# Fitting a minibinder to a Tenacibaculum TonB C-terminal domain-containing protein

The site on this TonB C-terminal domain-containing protein from Tenacibaculum poses a mixed chemical problem. Exposed strand backbone needs hydrogen-bond partners, while aromatic and aliphatic patches need cover and lie among lysines and arginines. A 76-residue minibinder has to accommodate all of these at once.

Target sequence: MKKTLLIVFALVSVLSYGQENGKNTNEPELREINLNETEKIKDVPFAIIEDVPVFPGCESESNSRDKKMCMNRMMRKHIITHFDVDLVNCLETEMVYNREKDIDEEKCKPVLSRGKKVIYIQFKIDQYGEVVDITVRAPHPRLEDEGRRIAELLPKMIPGKLKGKPVKVGYTLPITFRVR

Starting binder: EEEEEEDDDDLIFYDAAMEMFNMIQEAEFVLSPKDSKIFQSTFFYLYEEADDTEESYKLLFETMEKLFEKLKKENQ

The predicted pose of the binder on its target:
């Protein structure tokens, strides 16, 4: 039952982008009950969309390229503002007995090798401007959780448009950091 | 208080690096799922190994762009 829905909703086939891959439109099924022109939302990559999503504060930029650059800049600010850099330095802890004080102390346990690391946050900005479909790849589960948290804090945006119609737009947000 | 003001900025940002990651989204749009996964995995590995300089990121982008163009032809 769960598997059958995805195939039917491959509505982006062919027509809108001239892709000639064998994904055919309109497999005849009961499940096409929500088909109409305005409800066929396509995933469009951020890199190729003409009317990009607009981050709050980027509305005054004069063209789509400048709005796109403003978006990247605002994403950078968002990371700087919200990313808990202390988390990187203490991803796991252990209790270590201190004989001199006769107490157990909680100490950070190094768990990542030294060097450059990346948290890869992928999400979509839907037709309403909301951040959805968040997936995160990171070198530690707590950093995956942190990446998801940061994406969930993103504000509602003006949705991207294709030929005047709101569309879902994919975006990839890297957080690159150094482990010492 | 003995805290030294360390300048070790744990976060690394380049506008060009953020633009490079948009290519991965385009690859998902135009390549087969299998080729897109290979492309993405290759890009992530090379990005992690790149020197933290604009020139290194630019070279990576150009290299991956050539790979992407080649894969697009094979998927068309």
């Amino acid at each position: 039952m769960k598997k059958t829905l995805l195939i039917v909703f491959a509505l982006v086939s062919v027509l809108s982008y001239g892709q000639e891959n064998g994904k055919n439109t309109n497999e005849p099924e009961l499940r096409e009950i929500n088909l109409n022109e305005t409800e066929k939302i396509k995933d469009v990559p951020f890199a190729i969309i003409e009317d990009v999503p607009v981050f709050p504060g980027c509305e005054s930029e004069s063209n789509s390229r400048d709005k796109k650059m403003c978006m990247n800049r605002m994403m950078r600010k968002h990371i700087i503002t919200h990313f808990d850099v202390d988390l990187v330095n203490c991803l796991e802890t252990e209790m270590v007995y201190n004989r001199e004080k006769d107490i157990d102390e909680e100490k950070c346990k190094p768990v990542l090798s030294r060097g450059k690391k990346v948290i890869y946050i992928q999400f979509k900005i839907d037709q309403y401007g909301e951040v959805v479909d968040i997936t995160v790849r990171a070198p530690h589960p707590r950093l995956e959780d942190e990446g998801r948290r940061i994406a969930e804090l993103l504000p509602k945006m003006i949705p991207g448009k294709l030929k005047g119609k709101p569309v879902k737009v994919g975006y990839t947000l890297p957080i690159t950091f150094r482990v010492r | 208080e003995e805290e030294e003001e360390e300048d070790d900025d744990d976060l690394i940002f380049y506008d060009a690096a953020m633009e490079m990651f948009n290519m991965i989204q385009e690859a998902e749009f135009v390549l087969s799922p299998k080729d897109s996964k290979i492309f993405q995995s290759t890009f992530f590995y090379l990005y992690e190994e790149a020197d933290d300089t604009e020139e290194s990121y630019k070279l990576l982008f150009e290299t991956m762009e050539k790979l992407f163009e080649k894969l697009k032809k094979e998927n068309q």

Every structure and outcome here is a computed prediction, untested by experiment. All replacements are in the binder, and each design is made from and compared with the running best.

## 1. F13→Q and A50→Q

Binder F13, in a loop, rests against target R76, I79 and I80. A50, in another loop, hydrogen-bonds through its backbone to target K116.

The design ranks worse, and its placement on the target is unreliable. Polar glutamine is probably a poor substitute for a ring beside isoleucines, but either replacement could be responsible.

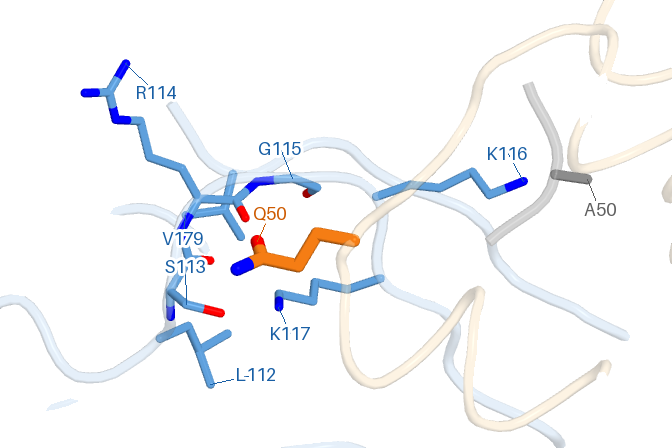
A50→Q is overlaid on the earlier pose near target R114, G115 and K116, with the old side chain gray, the new one orange and target residues blue. Dashes in these pictures mark polar contacts in a single prediction; the text counts only contacts that most of the models share.

## 2. F44→L

F44, in the binder's third helix, lies against target Y120.

The predicted effect is negative, with no dependable arrangement of the complex. Branched leucine may fit this spot less well than a flat ring, though there are no reliable contacts to confirm it.

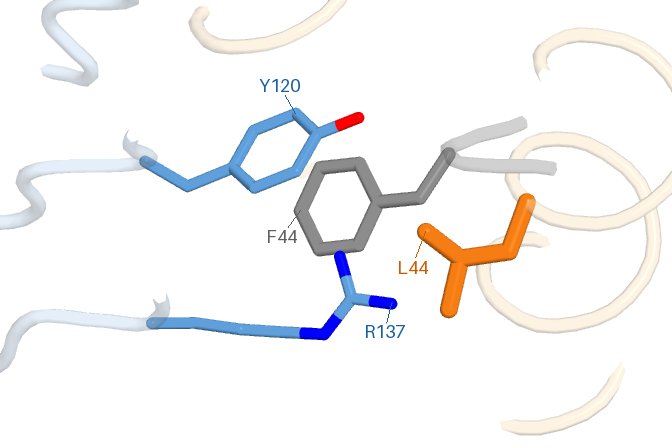
F44→L is overlaid on the earlier pose beside target Y120 and R137.

## 3. F44→A and A50→G

These replacements remove the ring touching target Y120 and the methyl group of the residue whose backbone bonds to target K116.

The design underperforms in silico, and its position is uncertain. Glycine can still make a backbone bond but may loosen the loop. That effect cannot be separated from the loss of the ring.

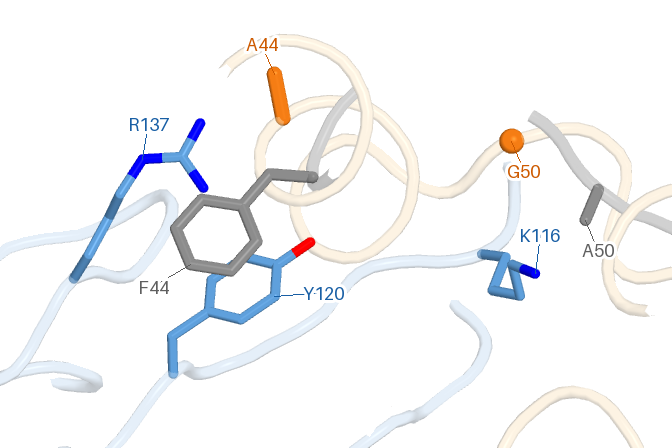
F44→A and A50→G are overlaid on the earlier pose with target K116, Y120 and R137.

## 4. N22→L and Q76→Y

N22, in the binder's second helix, touches target F46. The binder's terminal Q76 has no lasting partner on the target.

The ranking hardly moves, so the starting design stays. L22 reaches target F46 and Y171, while Y76 remains unengaged. Binder D52 gains a salt bridge to target K116, but binder I12 loses touch with K116 and binder E26 with target P45. Gains and losses may cancel.

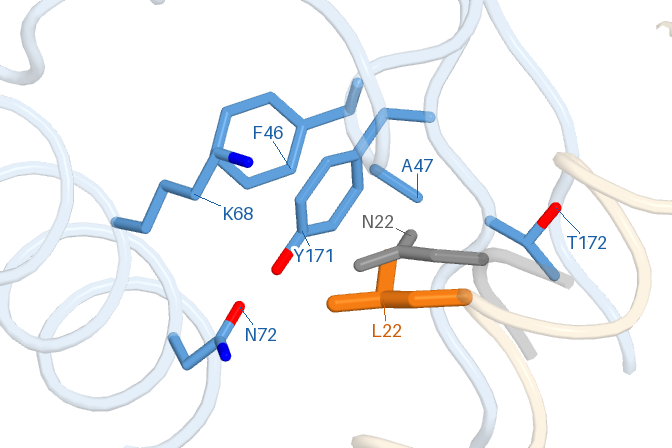
N22→L is shown near target F46, A47, Y171 and T172.

## 5. I12→Q and Y47→S

Binder loop residue I12 nestles against target K116, T176 and R178 and pairs its backbone with that of T176. Y47, in the third helix, covers target V118 and hydrogen-bonds to T176 and, through its backbone, to K116.

The calculation disfavors the pair and cannot place the binder with confidence. Both replacements strip nonpolar surface from the same strand region, and serine is probably too short to reach T176. Their separate costs are unknown.

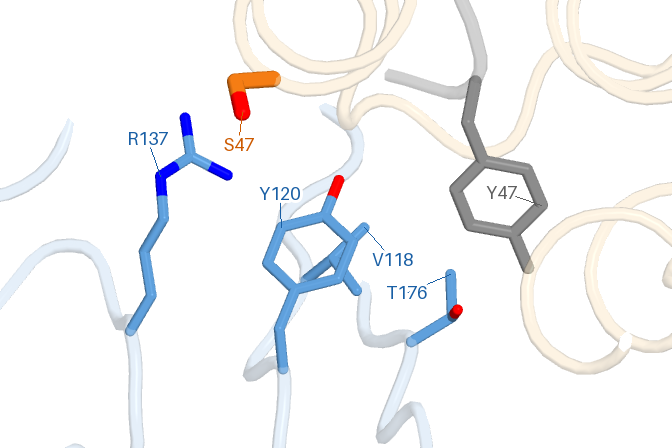
Y47→S is overlaid on the earlier pose near target V118, Y120, R137 and T176.

## 6. Y45→F

Y45, in the binder's third helix, makes no persistent contact with the target.

The predicted effect is neutral, and the replacement is not kept. F45 is equally unengaged, although the binder moves so that its E28 hydrogen-bonds to target Q122 and its F44 meets target V118. The hydroxyl appears dispensable here.

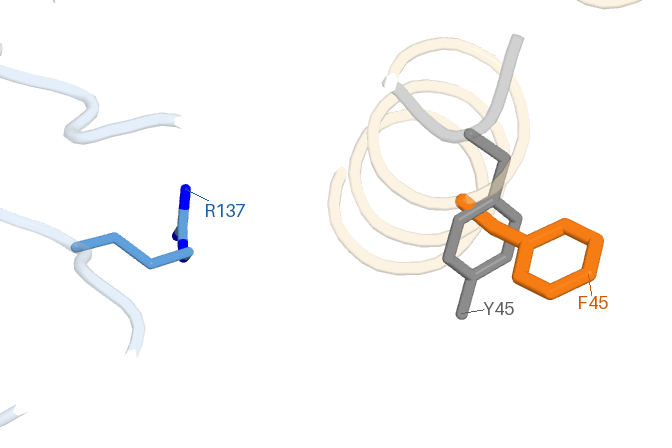
Y45→F is shown with target R137.

## 7. Q25→P

Q25, in the binder's second helix, lies against target G170 and Y171 and hydrogen-bonds to T172.

This design ranks far better and becomes the running best. P25 stays against G170 and gives up the hydrogen bond. Elsewhere, binder Q40 bonds to target Q122, and binder D52 forms a salt bridge with target K116.

Proline usually disrupts a helix because it lacks a backbone NH. Here its compact ring may suit the close approach to glycine, or it may bend the helix usefully. The D52 bridge alone is an unlikely explanation, since it also appears in design 4.

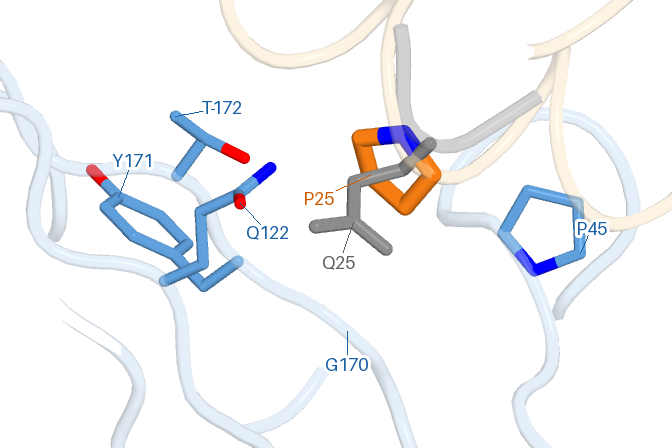
Q25→P is shown beside target G170, Y171 and T172.

## 8. E65→K

This replacement reverses a charge in the binder's fourth helix, where E65 has no regular target partner.

The calculation shows no real preference, and the running best stands. K65 finds no partner either. The binder settles differently, bringing its N22 against target K68 and its L59 against target V8, without evident benefit.

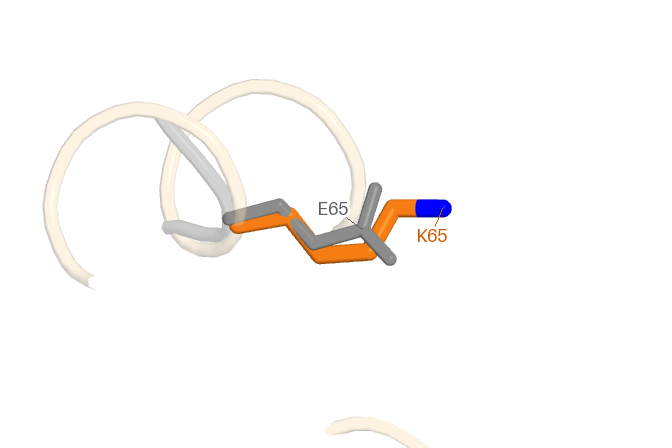
E65→K is shown with the old binder overlaid on the new pose and no target residue close enough to draw.

## 9. I24→H

In the running best, I24 of the second helix leans on target T172.

The design is disfavored by the calculation. H24 does not maintain that contact, and as the binder shifts, its P25 leaves target G170 and its E26 leaves target P45. A new hydrogen bond from binder N22 to the T172 backbone does not compensate. The more polar ring probably disturbs how this helix sits.

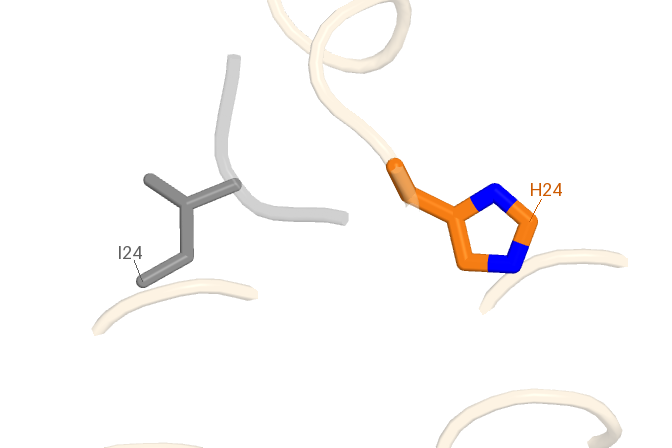
I24→H is shown with the old binder overlaid on the new pose and no target residue close enough to draw.

## 10. N22→Q, F29→E and E65→K

Binder N22 now only grazes target K68, N72 and Y171. F29, in the same helix, covers target P45 and I48, and E65 is away from the interface.

The combination outperforms the running best in silico, and all three replacements carry forward. In an altered pose, Q22 lies against target F46, A47 and Y171 and hydrogen-bonds to the T172 backbone. E29 sits against target D43 despite their like charges, and K65 remains free. Binder Q40 loses its bond to target Q122, and binder F44 loses a backbone bond to target Y120.

Glutamine's extra reach plausibly combines the aromatic contacts seen with leucine and a backbone bond. E65→K is neutral alone, but the effects at 22 and 29 are not separated.

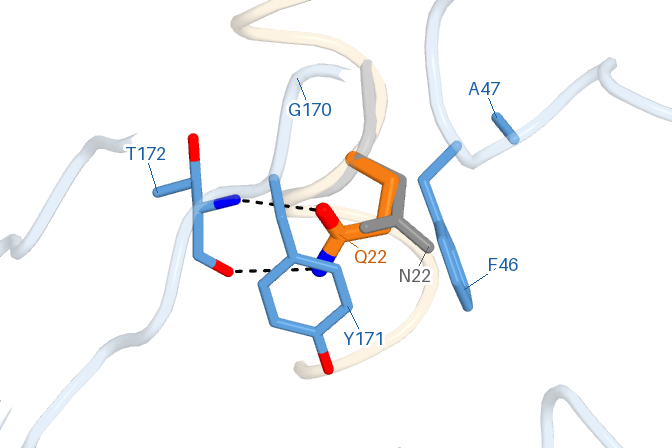
N22→Q is shown near target F46, A47, Y171 and T172, with the old binder overlaid on the new pose.

## 11. P25→K, K66→R and K70→R

Binder P25 sits against target G170 and Y171. K66 and K70, in the fourth helix, do not engage the target.

The predicted effect is strongly negative, and no trustworthy pose emerges. The arginines preserve charge away from the interface, so suspicion falls on the long, flexible lysine at 25. That inference agrees with design 7, although this replacement is not tested alone.

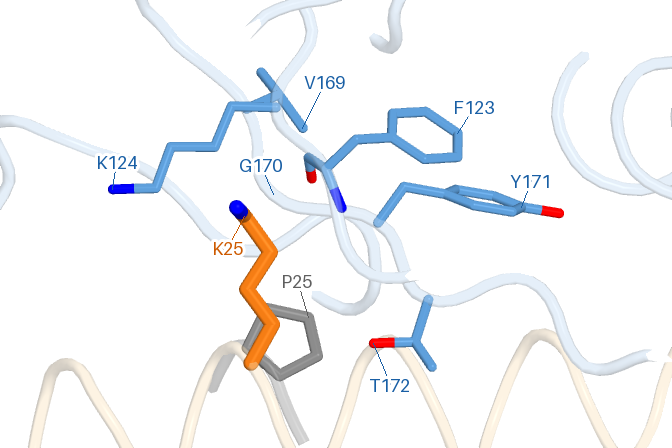
P25→K is overlaid on the earlier pose near target V169, G170, Y171 and T172.

## 12. K34→E

K34, in the binder's third helix, has no sustained contact with the target.

The design ranks level with the running best and is set aside. E34 also stays clear of the target, which probably explains why the charge reversal matters so little.

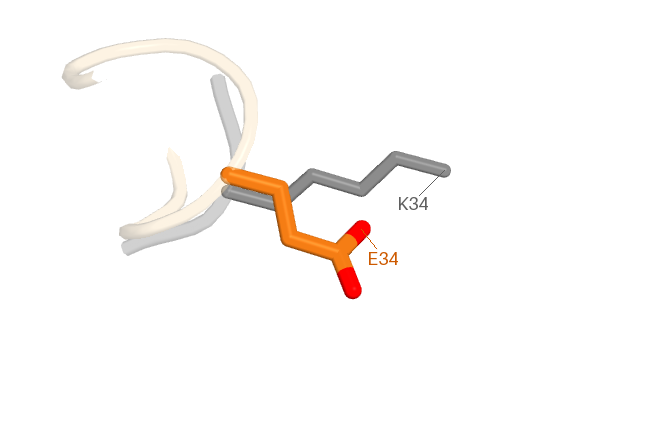
K34→E is shown with no target residue close enough to draw.

## 13. V30→L

V30, in the binder's second helix, has no consistent target neighbor.

The ranking is essentially unchanged, and valine stays. The pose moves and L30 brushes target I41 and I48, apparently too lightly to help.

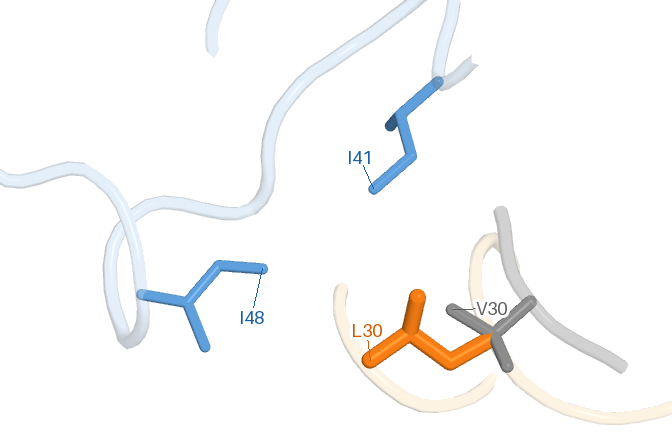
V30→L is shown with target I41 and I48.

## 14. F44→A and L67→H

Binder F44 now contacts target Y120 and R137. L67, in the fourth helix, only skims target L15.

The predicted effect is positive, and this design becomes the running best. A44 still touches Y120, while H67 lightly meets target S16. The binder repositions, its E28 bonding to target Q122 and its E48 meeting target V118.

A smaller side chain may leave room for this adjustment, but H67 could also contribute. Designs 2 and 3 lose the same ring and rank worse, so what suits position 44 seems to depend on the rest of the binder.

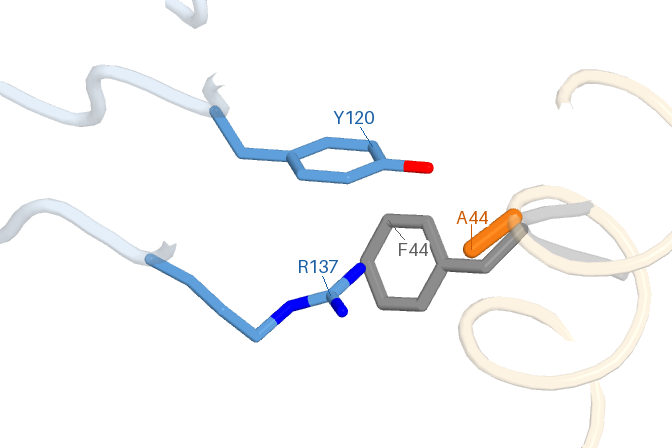
F44→A is shown beside target Y120 and R137, with the old binder overlaid on the new pose.

## 15. E6→A and V30→L

Neither E6, in the binder's first helix, nor V30, in its second, holds a contact with the target.

The pair ranks worse and is dropped. A6 makes glancing contact with target R180, and L30 has no stable partner. Losing an acid near arginine might matter, but the contacts do not explain the result.

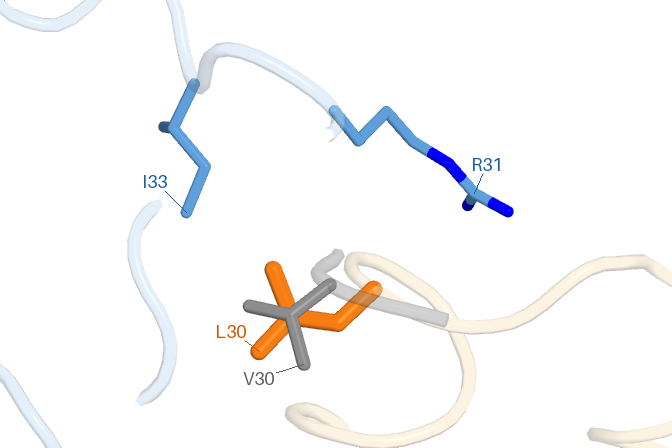
V30→L is shown with target R31 and I33.

## The resulting binder

Design 14 is the best overall. It carries N22→Q, Q25→P, F29→E, F44→A, E65→K and L67→H, ranks far better than the start, and has a confidently predicted interface.

Final binder: EEEEEEDDDDLIFYDAAMEMFQMIPEAEEVLSPKDSKIFQSTFAYLYEEADDTEESYKLLFETMKKHFEKLKKENQ

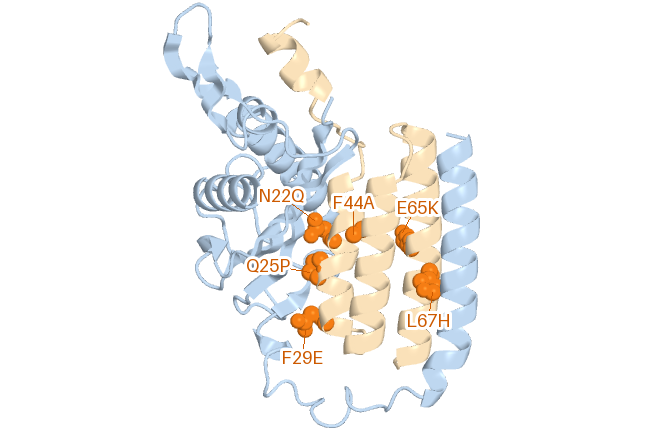
The final complex is shown with the target pale blue, the binder pale orange and side chains that differ from the start as orange spheres.

## What the predictions favor at this site

Along the target's strands, the predictions favor backbone pairing with nonpolar cover. Binder D10 and I12 pair with target R178 and T176, while binder Y47 covers V118 and hydrogen-bonds to T176. Binder F13 covers target I79 and I80, and binder M18 and F21 flank target P174. Polar replacements at 12, 13 and 47 are disfavored, though only tested in pairs.

Proline at binder position 25, facing target G170, has the clearest support. Glutamine at 22 offers both aromatic contact and a bond to the T172 backbone, and nonpolar isoleucine is preferred to histidine at 24. Alanine at 44 is favored only in the later binder, together with H67.

Around the rim, binder D10, D15 and D52 form modelled salt bridges with target R180, R76 and R178, respectively. Binder E29 and D7 sit near target D43 and D86, so their acidity should not be read as a requirement. The binder's third and fourth helices also meet the target's hydrophobic N-terminal helix, a contact whose value is not established.

The predictions argue against lysine at 25, histidine at 24, leucine at 44 in the starting binder, and removing nonpolar cover from the strands. Charge reversals away from the interface, at 34 or 65, offer little on their own.